A nanobody against a DUF1488 domain-containing protein

The target is a DUF1488 domain-containing protein from Burkholderiales, with the sequence: MSNPPFFHDASGSVRFSVMVGGHPVAASIRRETLLYRFHTSENADPLETFGLHVEEIDAAVLRRLACGSPAPVMLREYDLAVAS

The binder is a nanobody, numbered sequentially along its chain, that starts as: QVQLVESGGGLVQAGGSLRLSCAASGRTSSILAMGWFRQAQGKEREFVATIFWDSGYTYYTNSVKGRFTISRDDATNTVYLQMNSLKPEDTAIYYCAALAPLDDDDYYYGYQYKYWGQGTQVTVSS

Predicted complex (target, then binder):
């Protein structure tokens, strides 16, 4: 029922979902956030970078949800800095 | 479609303990998490603690870590907030809330704390 992650050109973001109790919860992360947090080149494939760090990224989505942010959750750099 | 009823608030001296309860009823199968928020006089409502239903993962705001514990009873759809070592700054109205899908929004995978209790007052005197 959830779609695989994909890069959405117009927003410059990887769009994805996190499965929570059998429910897909929408989220996104911009390419520049991936580059900044994970120190990758501008030529790096954002989907590849996303896939290498999915556990950390999913955990950040859950923290945002828990704290009261509505989904879809749009992650920022500071959502990931706390995890590292 | 979901009703949340808080109980357990009251007046307590600093260093004391209280246990809040929140019973959920109605169409509870879509609830992803339940949690507690609080609002002190003249301040914005703030997150306190949440527990995710399936995973059991818990999250706390920093000021309550080590003092407050959230737990759940699956059989009764009830969450508890055990509050120990209470401080005057914990004084607030405590609201139970449930994270659930937005109505007619399954196509966008939208979720928020949609259902809220009426609140229970916790007052901690010095």

The site comprises a helical stretch of the target from L62 to C67, a loop from G68 to P72, and strand residues around V20 to V25. Binder F47, T50, F52, Y59 and Y113 surround target A66, with T50 and Y113 hydrogen bonding to its backbone. Binder L32 and Y109 lie against the strands, while F37, Y111 and Q112 meet the loop.

Each trial mutates the baseline, the best design so far. All structures and effects on binding described here come from computational prediction, not from experiment.

Trial 1 tests Y59L/G110D, and the predicted verdict is a large loss. Binder Y59, in CDR2, spreads its ring over target L62, R63 and A66, while G110, in CDR3, grazes target A71 and P72. Leucine offers less surface and aspartate adds a charge where there was no side chain. Either could matter, but the variant has no reliable placement from which to read new contacts.

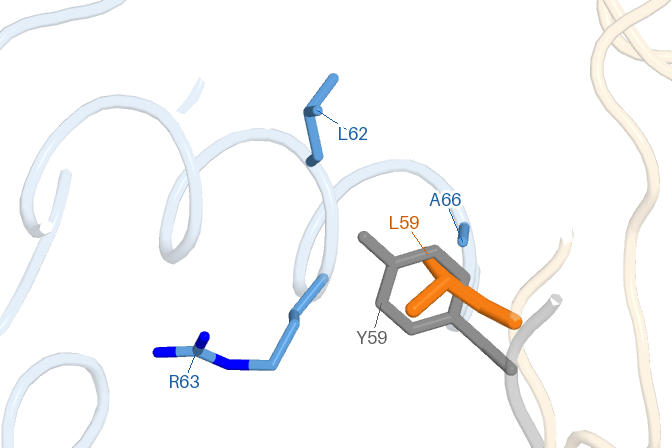
Y59L is shown with the old side chain in gray, the new one in orange, and target L62, R63 and A66 in blue. Here and below, any dashes link polar atoms that lie close in one sampled model; only those that persist from model to model count as bonds in the text.

In trial 2, Y59W/Y111W is built from the baseline and is predicted to be much the weaker binder. Binder Y111 rests on target H23, V25 and A71 and shares a backbone hydrogen bond with A71. Tryptophan keeps both positions aromatic, yet no dependable complex forms, perhaps because the larger rings do not fit.

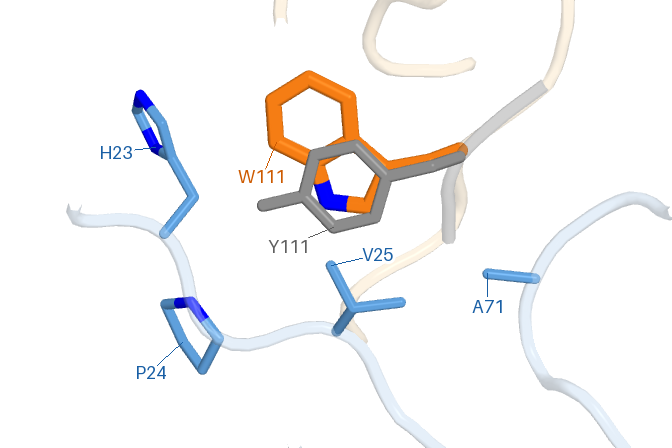
Y111W is shown with target H23, P24, V25 and A71.

The D54Y/Y113V variant of trial 3, modelled with the target, appears to bind far more weakly. Binder D54 sits against target G21, where a bulky ring may lack room. Valine cannot reproduce the reach of binder Y113 toward target A66 and G68. With the variant's position uncertain, the two effects cannot be separated.

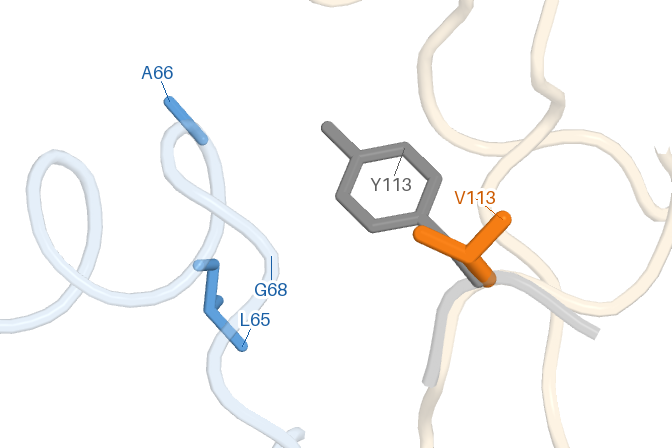
Y113V is shown with target L65, A66 and G68.

For F52Q/Y113F, trial 4, predicted binding is lower. Binder F52 originally covers the nonpolar target residues V20, L62 and A66. The variant docks differently: Q52 meets target F6, F7 and L47 and hydrogen bonds to the F7 backbone, while F113 lies on target P4. A polar amide plausibly suits the original patch less well, although the missing tyrosine hydroxyl may contribute.

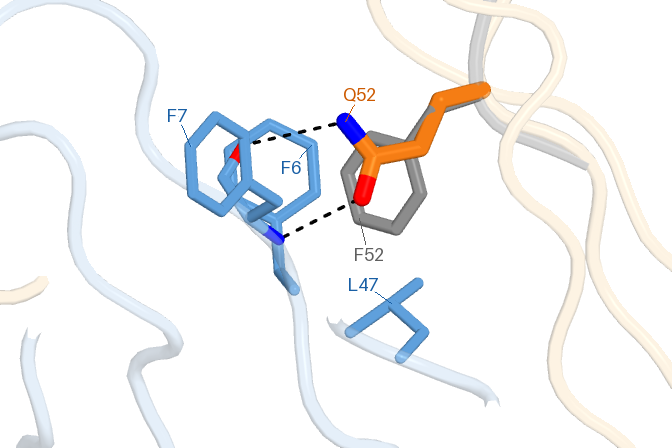
F52Q is shown with target F6, F7 and L47, the old binder overlaid on the new pose.

In the computed complex of trial 5, T50L/D54E binds far less favorably than the baseline. Leucine lacks the hydroxyl that lets binder T50 bond to the backbone of target A66, and glutamate lengthens the side chain next to target G21. No convincing arrangement emerges, which suggests that at least one of these positions needs its short polar residue.

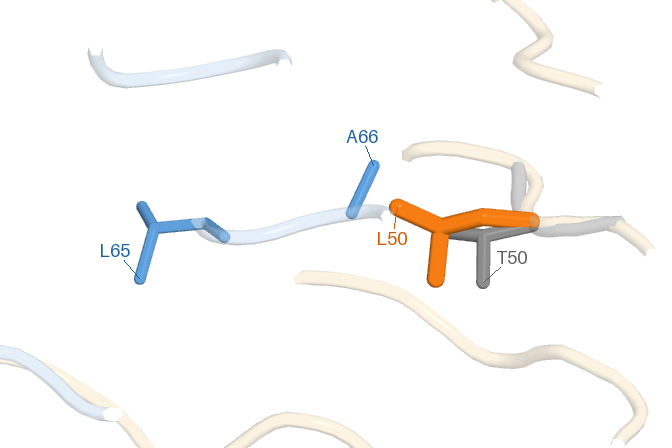
T50L is shown with target L65 and A66, the variant overlaid on the earlier pose.

Binding after L99D/Y109M, trial 6, is predicted to be much weaker, and the docking is uncertain. In the baseline's CDR3, L99 brushes target L65 and Y109 lies on target P24. A carboxylate is a poor neighbour for leucine, and methionine gives up the flat ring that often pairs well with proline, so both are plausible causes.

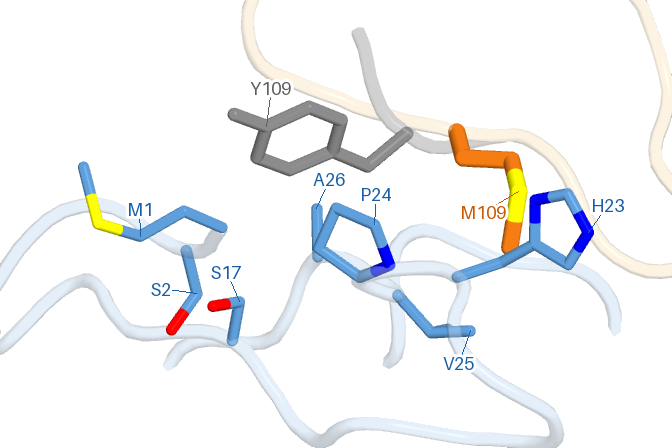
Y109M is shown with target M1, S2, S17 and H23 to A26.

Trial 7 tests L32M/D54P, and the computed result is a heavy loss. Binder L32, in CDR1, nestles against target V20 and H23. Methionine is also nonpolar but differently shaped, and proline may distort the CDR2 turn beside target G21. The variant finds no well-defined position.

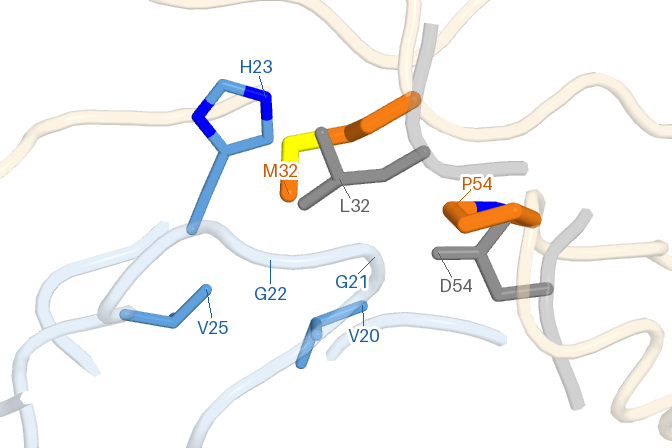
L32M/D54P is shown with target V20, G21, G22, H23 and V25.

Built from the same baseline, the Y59W/G110P variant of trial 8 is expected to be by far the weaker binder. Tryptophan again enlarges the ring facing the target helix, while proline restricts a flexible binder backbone near target A71 and P72. Either might spoil the fit, but the model is too uncertain to show how.

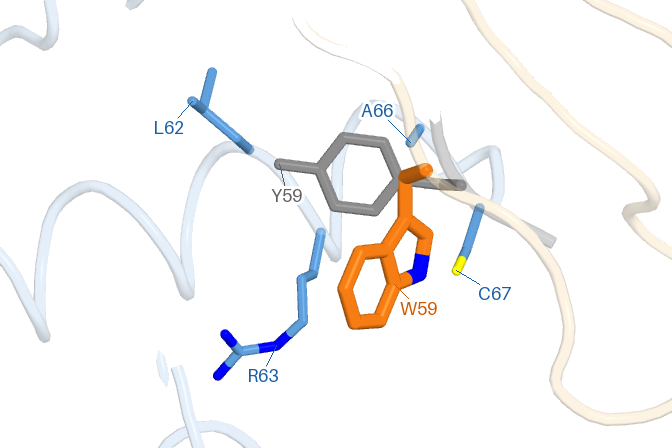
Y59W is shown with target L62, R63, A66 and C67.

Modelled in trial 9, Y59N/L99V seems a much poorer binder. Both side chains shrink, probably withdrawing cover from target L62, R63, L65 and A66, and no trustworthy pose remains. Aliphatic, larger aromatic and small polar replacements of binder Y59 have now all fared badly, though always with a second mutation.

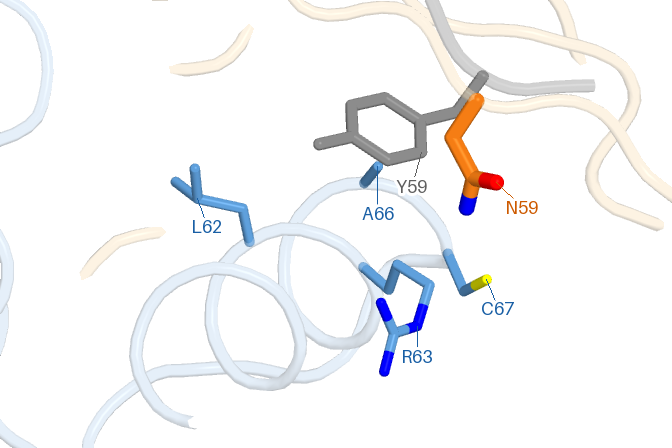
Y59N is shown with target L62, R63, A66 and C67.

For L32F/Y113E, trial 10, computed binding is far lower. Phenylalanine may crowd target V20 and H23, and glutamate replaces the ring lying on target A66 and G68 with a charge. The variant cannot be placed with confidence, and this pair alone does not say which mutation matters.

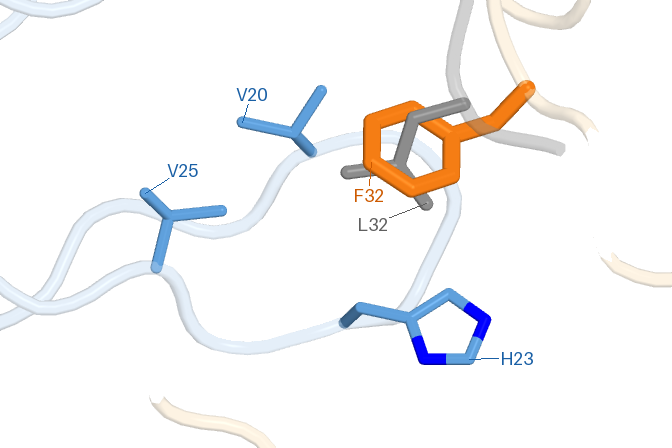
L32F is shown with target V20, H23 and V25.

In the modelling of trial 11, L99R/Y108S binds much less favorably than the baseline. Both original residues make only glancing contact, binder L99 with target L65 and binder Y108 with target A26 and P72. Such slight contacts do not explain why the docking becomes unreliable, and an effect on the shape of CDR3 is one possibility.

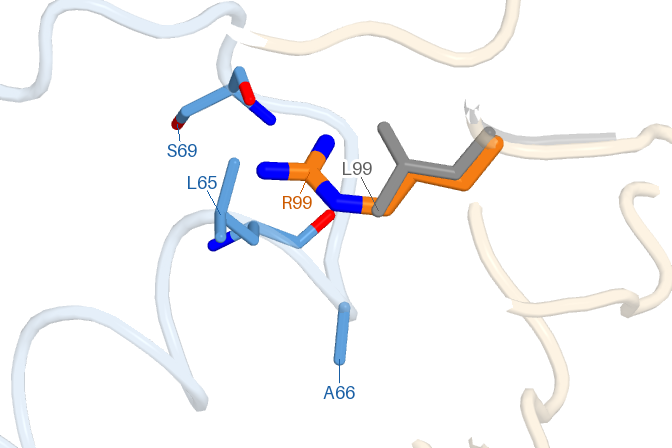
L99R is shown with target L65, A66 and S69, the variant overlaid on the earlier pose.

Predicted binding after D105G/Y113E, trial 12, is stronger, and this variant becomes the baseline. Neither new residue holds a steady contact, but the nanobody shifts. Binder Y111 loses its hold on target H23 and V25 and its bond to A71, while binder Y107 settles on target P24 and A26, pairing backbones with A26. Glycine may let CDR3 adopt a new shape. Because Y113E also appears in trial 10, that tyrosine is evidently dispensable, and suspicion there falls on L32F.

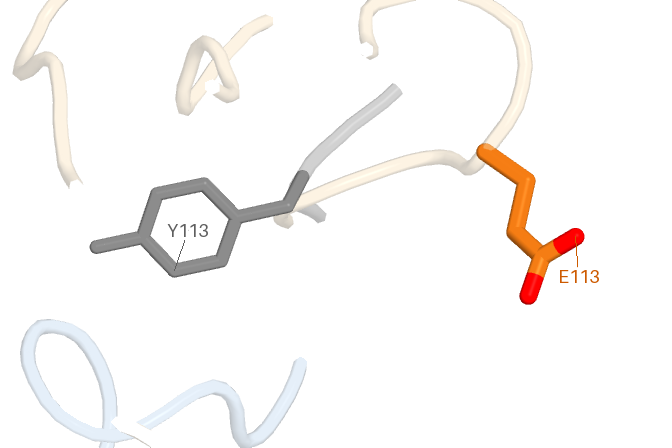
Y113E is shown with the old binder overlaid on the new pose and no target residue near enough to draw.

Trial 13 tests L32E/Y108L, and the predicted verdict is a severe loss. Glutamate brings a charge to the position beside target V20 and H23, where shedding its water is probably costly. Leucine removes the binder Y108 ring, which now rests on target P72. The new contacts cannot be resolved.

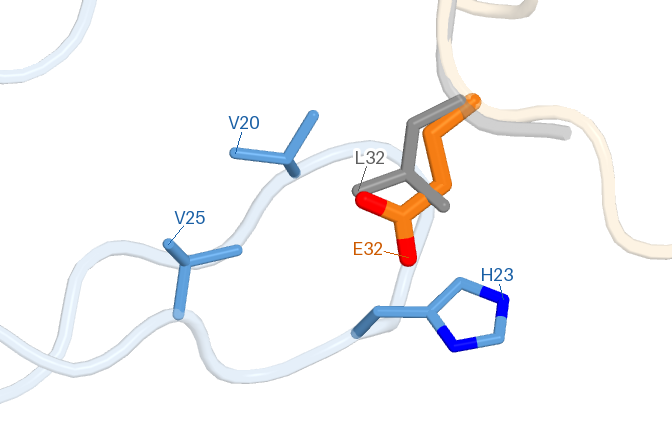
L32E is shown with target V20, H23 and V25, the variant overlaid on the earlier pose.

In trial 14, Y57D/K114R is built from the baseline, is predicted to be the stronger binder, and is carried forward. Binder K114 has no steady partner, whereas R114 lies on target G68 and hydrogen bonds to the backbone of target L65 and S69. Arginine's broad guanidinium group is well suited to the carbonyls exposed where a helix ends. Binder position 57 has no lasting contact before or after, so arginine is the likelier cause, though it is not tested alone. As the pose shifts, binder P101 gains target H23 and binder Q112 gains target P24 and V25, while binder L32 leaves target V20 and binder Y107 leaves target A26.

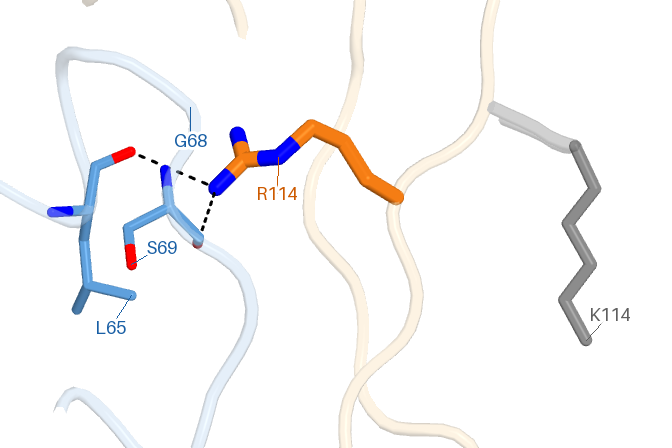
K114R is shown with target L65, G68 and S69, the old binder overlaid on the new pose.

The L32V/Q112V variant of trial 15, modelled with the target, appears far weaker and has no settled pose. Valine may be too short to match the contact of binder L32 with target H23. At binder position 112, it replaces a glutamine that touches target V25 and bonds to the backbone of target P24, and its branching may also constrain the loop.

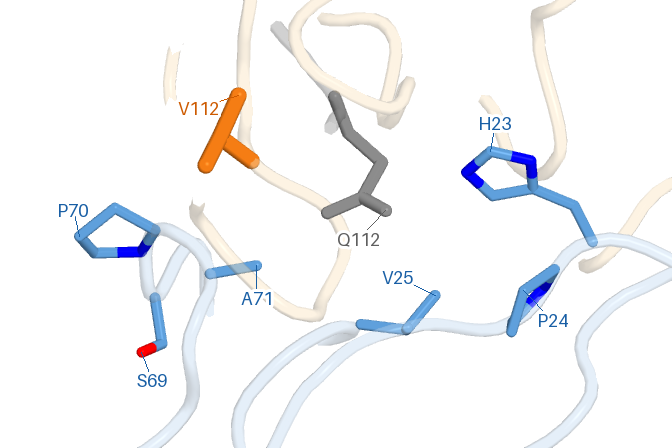
Q112V is shown with target H23 to V25 and S69 to A71, the variant overlaid on the earlier pose.

For Y107V/R114K, trial 16, predicted binding is lower. Lysine keeps none of arginine's bonds to target L65 and S69, and binder residue 107 trades target H23 for a faint touch on A71 and P72. In the shifted pose, binder L32 and Y108 reach target V20 and P72 respectively, but binder Q112 loses target P24 and V25. The reversal supports a role for R114, with Y107V as a confounder.

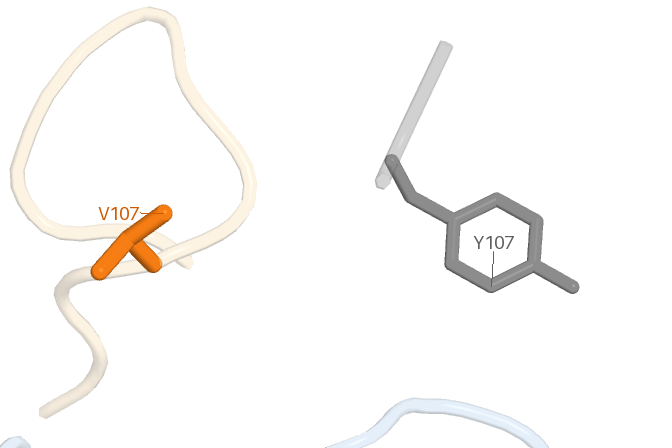
Y107V is shown with the old binder overlaid on the new pose and no target residue near enough to draw.

In the computed complex of trial 17, Y107H/Y108R binds about as favorably as the baseline, which is retained. Binder Y107 gives up target H23, binder Y108 gives up its light touch on target M1 and P24, and neither replacement finds a steady partner. Binder Y59 meanwhile gains target L62. The two CDR3 rings seem to matter little in this pose.

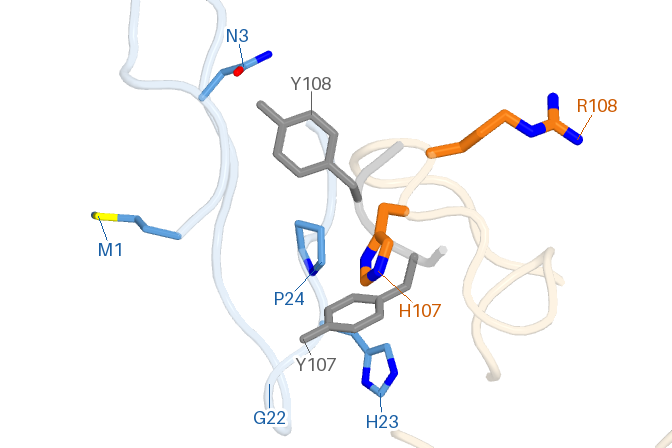
Y107H/Y108R is shown with target M1, N3, G22, H23 and P24.

Binding after D106L/Q112A, trial 18, is predicted to be stronger, and both mutations are kept. Binder residue 112 exchanges its contacts with target P24 and V25 for a backbone-to-backbone hydrogen bond with target A71, and binder L32 regains target V20. A small side chain may let the main chains approach. Binder residue 106 has no steady contact in either form, but an indirect contribution cannot be excluded.

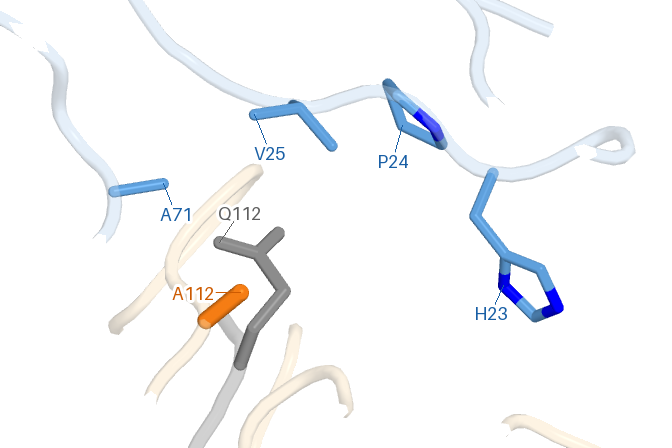
Q112A is shown with target H23, P24, V25 and A71.

The best design overall carries Y57D/D105G/D106L/Q112A/Y113E/K114R. It has a confidently modelled interface and is predicted to bind far better than the starting nanobody. Its sequence is: QVQLVESGGGLVQAGGSLRLSCAASGRTSSILAMGWFRQAQGKEREFVATIFWDSGDTYYTNSVKGRFTISRDDATNTVYLQMNSLKPEDTAIYYCAALAPLDDGLYYYGYAERYWGQGTQVTVSS

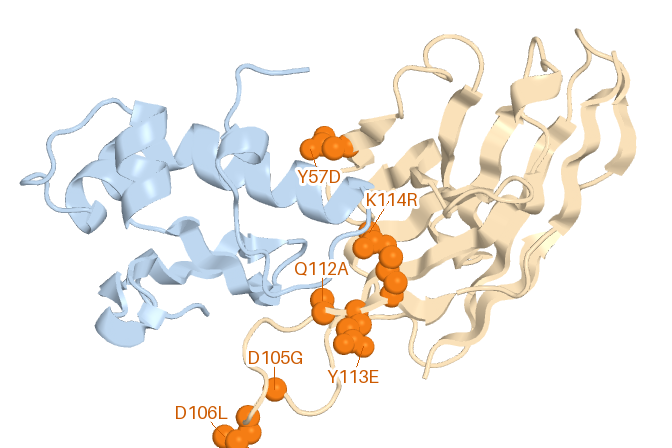
The final complex is shown with the target in pale blue, the binder in pale orange, and the side chains that differ from the start as orange spheres.

The predictions favor a binder that covers the target helix and its end with aromatic rings, at F37, F47, F52 and Y59, around a small T50 that bonds to the backbone of target A66. They also favor leucine at binder position 32 against target V20 and H23, leucine at 99 against target L65, and the short aspartate at 54 beside target G21. Every mutation comes paired, and binder F37 and F47 are never varied, so these preferences are inferences.

In CDR3, the predictions favor hydrogen bonds to the target's backbone. Binder R114 reaches target L65, G68 and S69, binder Y109 reaches target N3, and the small binder residues G110 and A112 pair with target A26 and A71 respectively. Binder P101 and Y111 add packing against target H23 and P72, while positions 107, 108 and 113 can do without their rings in the later poses. The changes to avoid, on this evidence, are charge or altered shape at binder positions 32 and 99, replacement of Y59 or D54, loss of the T50 hydroxyl or the F52 ring, a side chain at 110, and lysine in place of R114.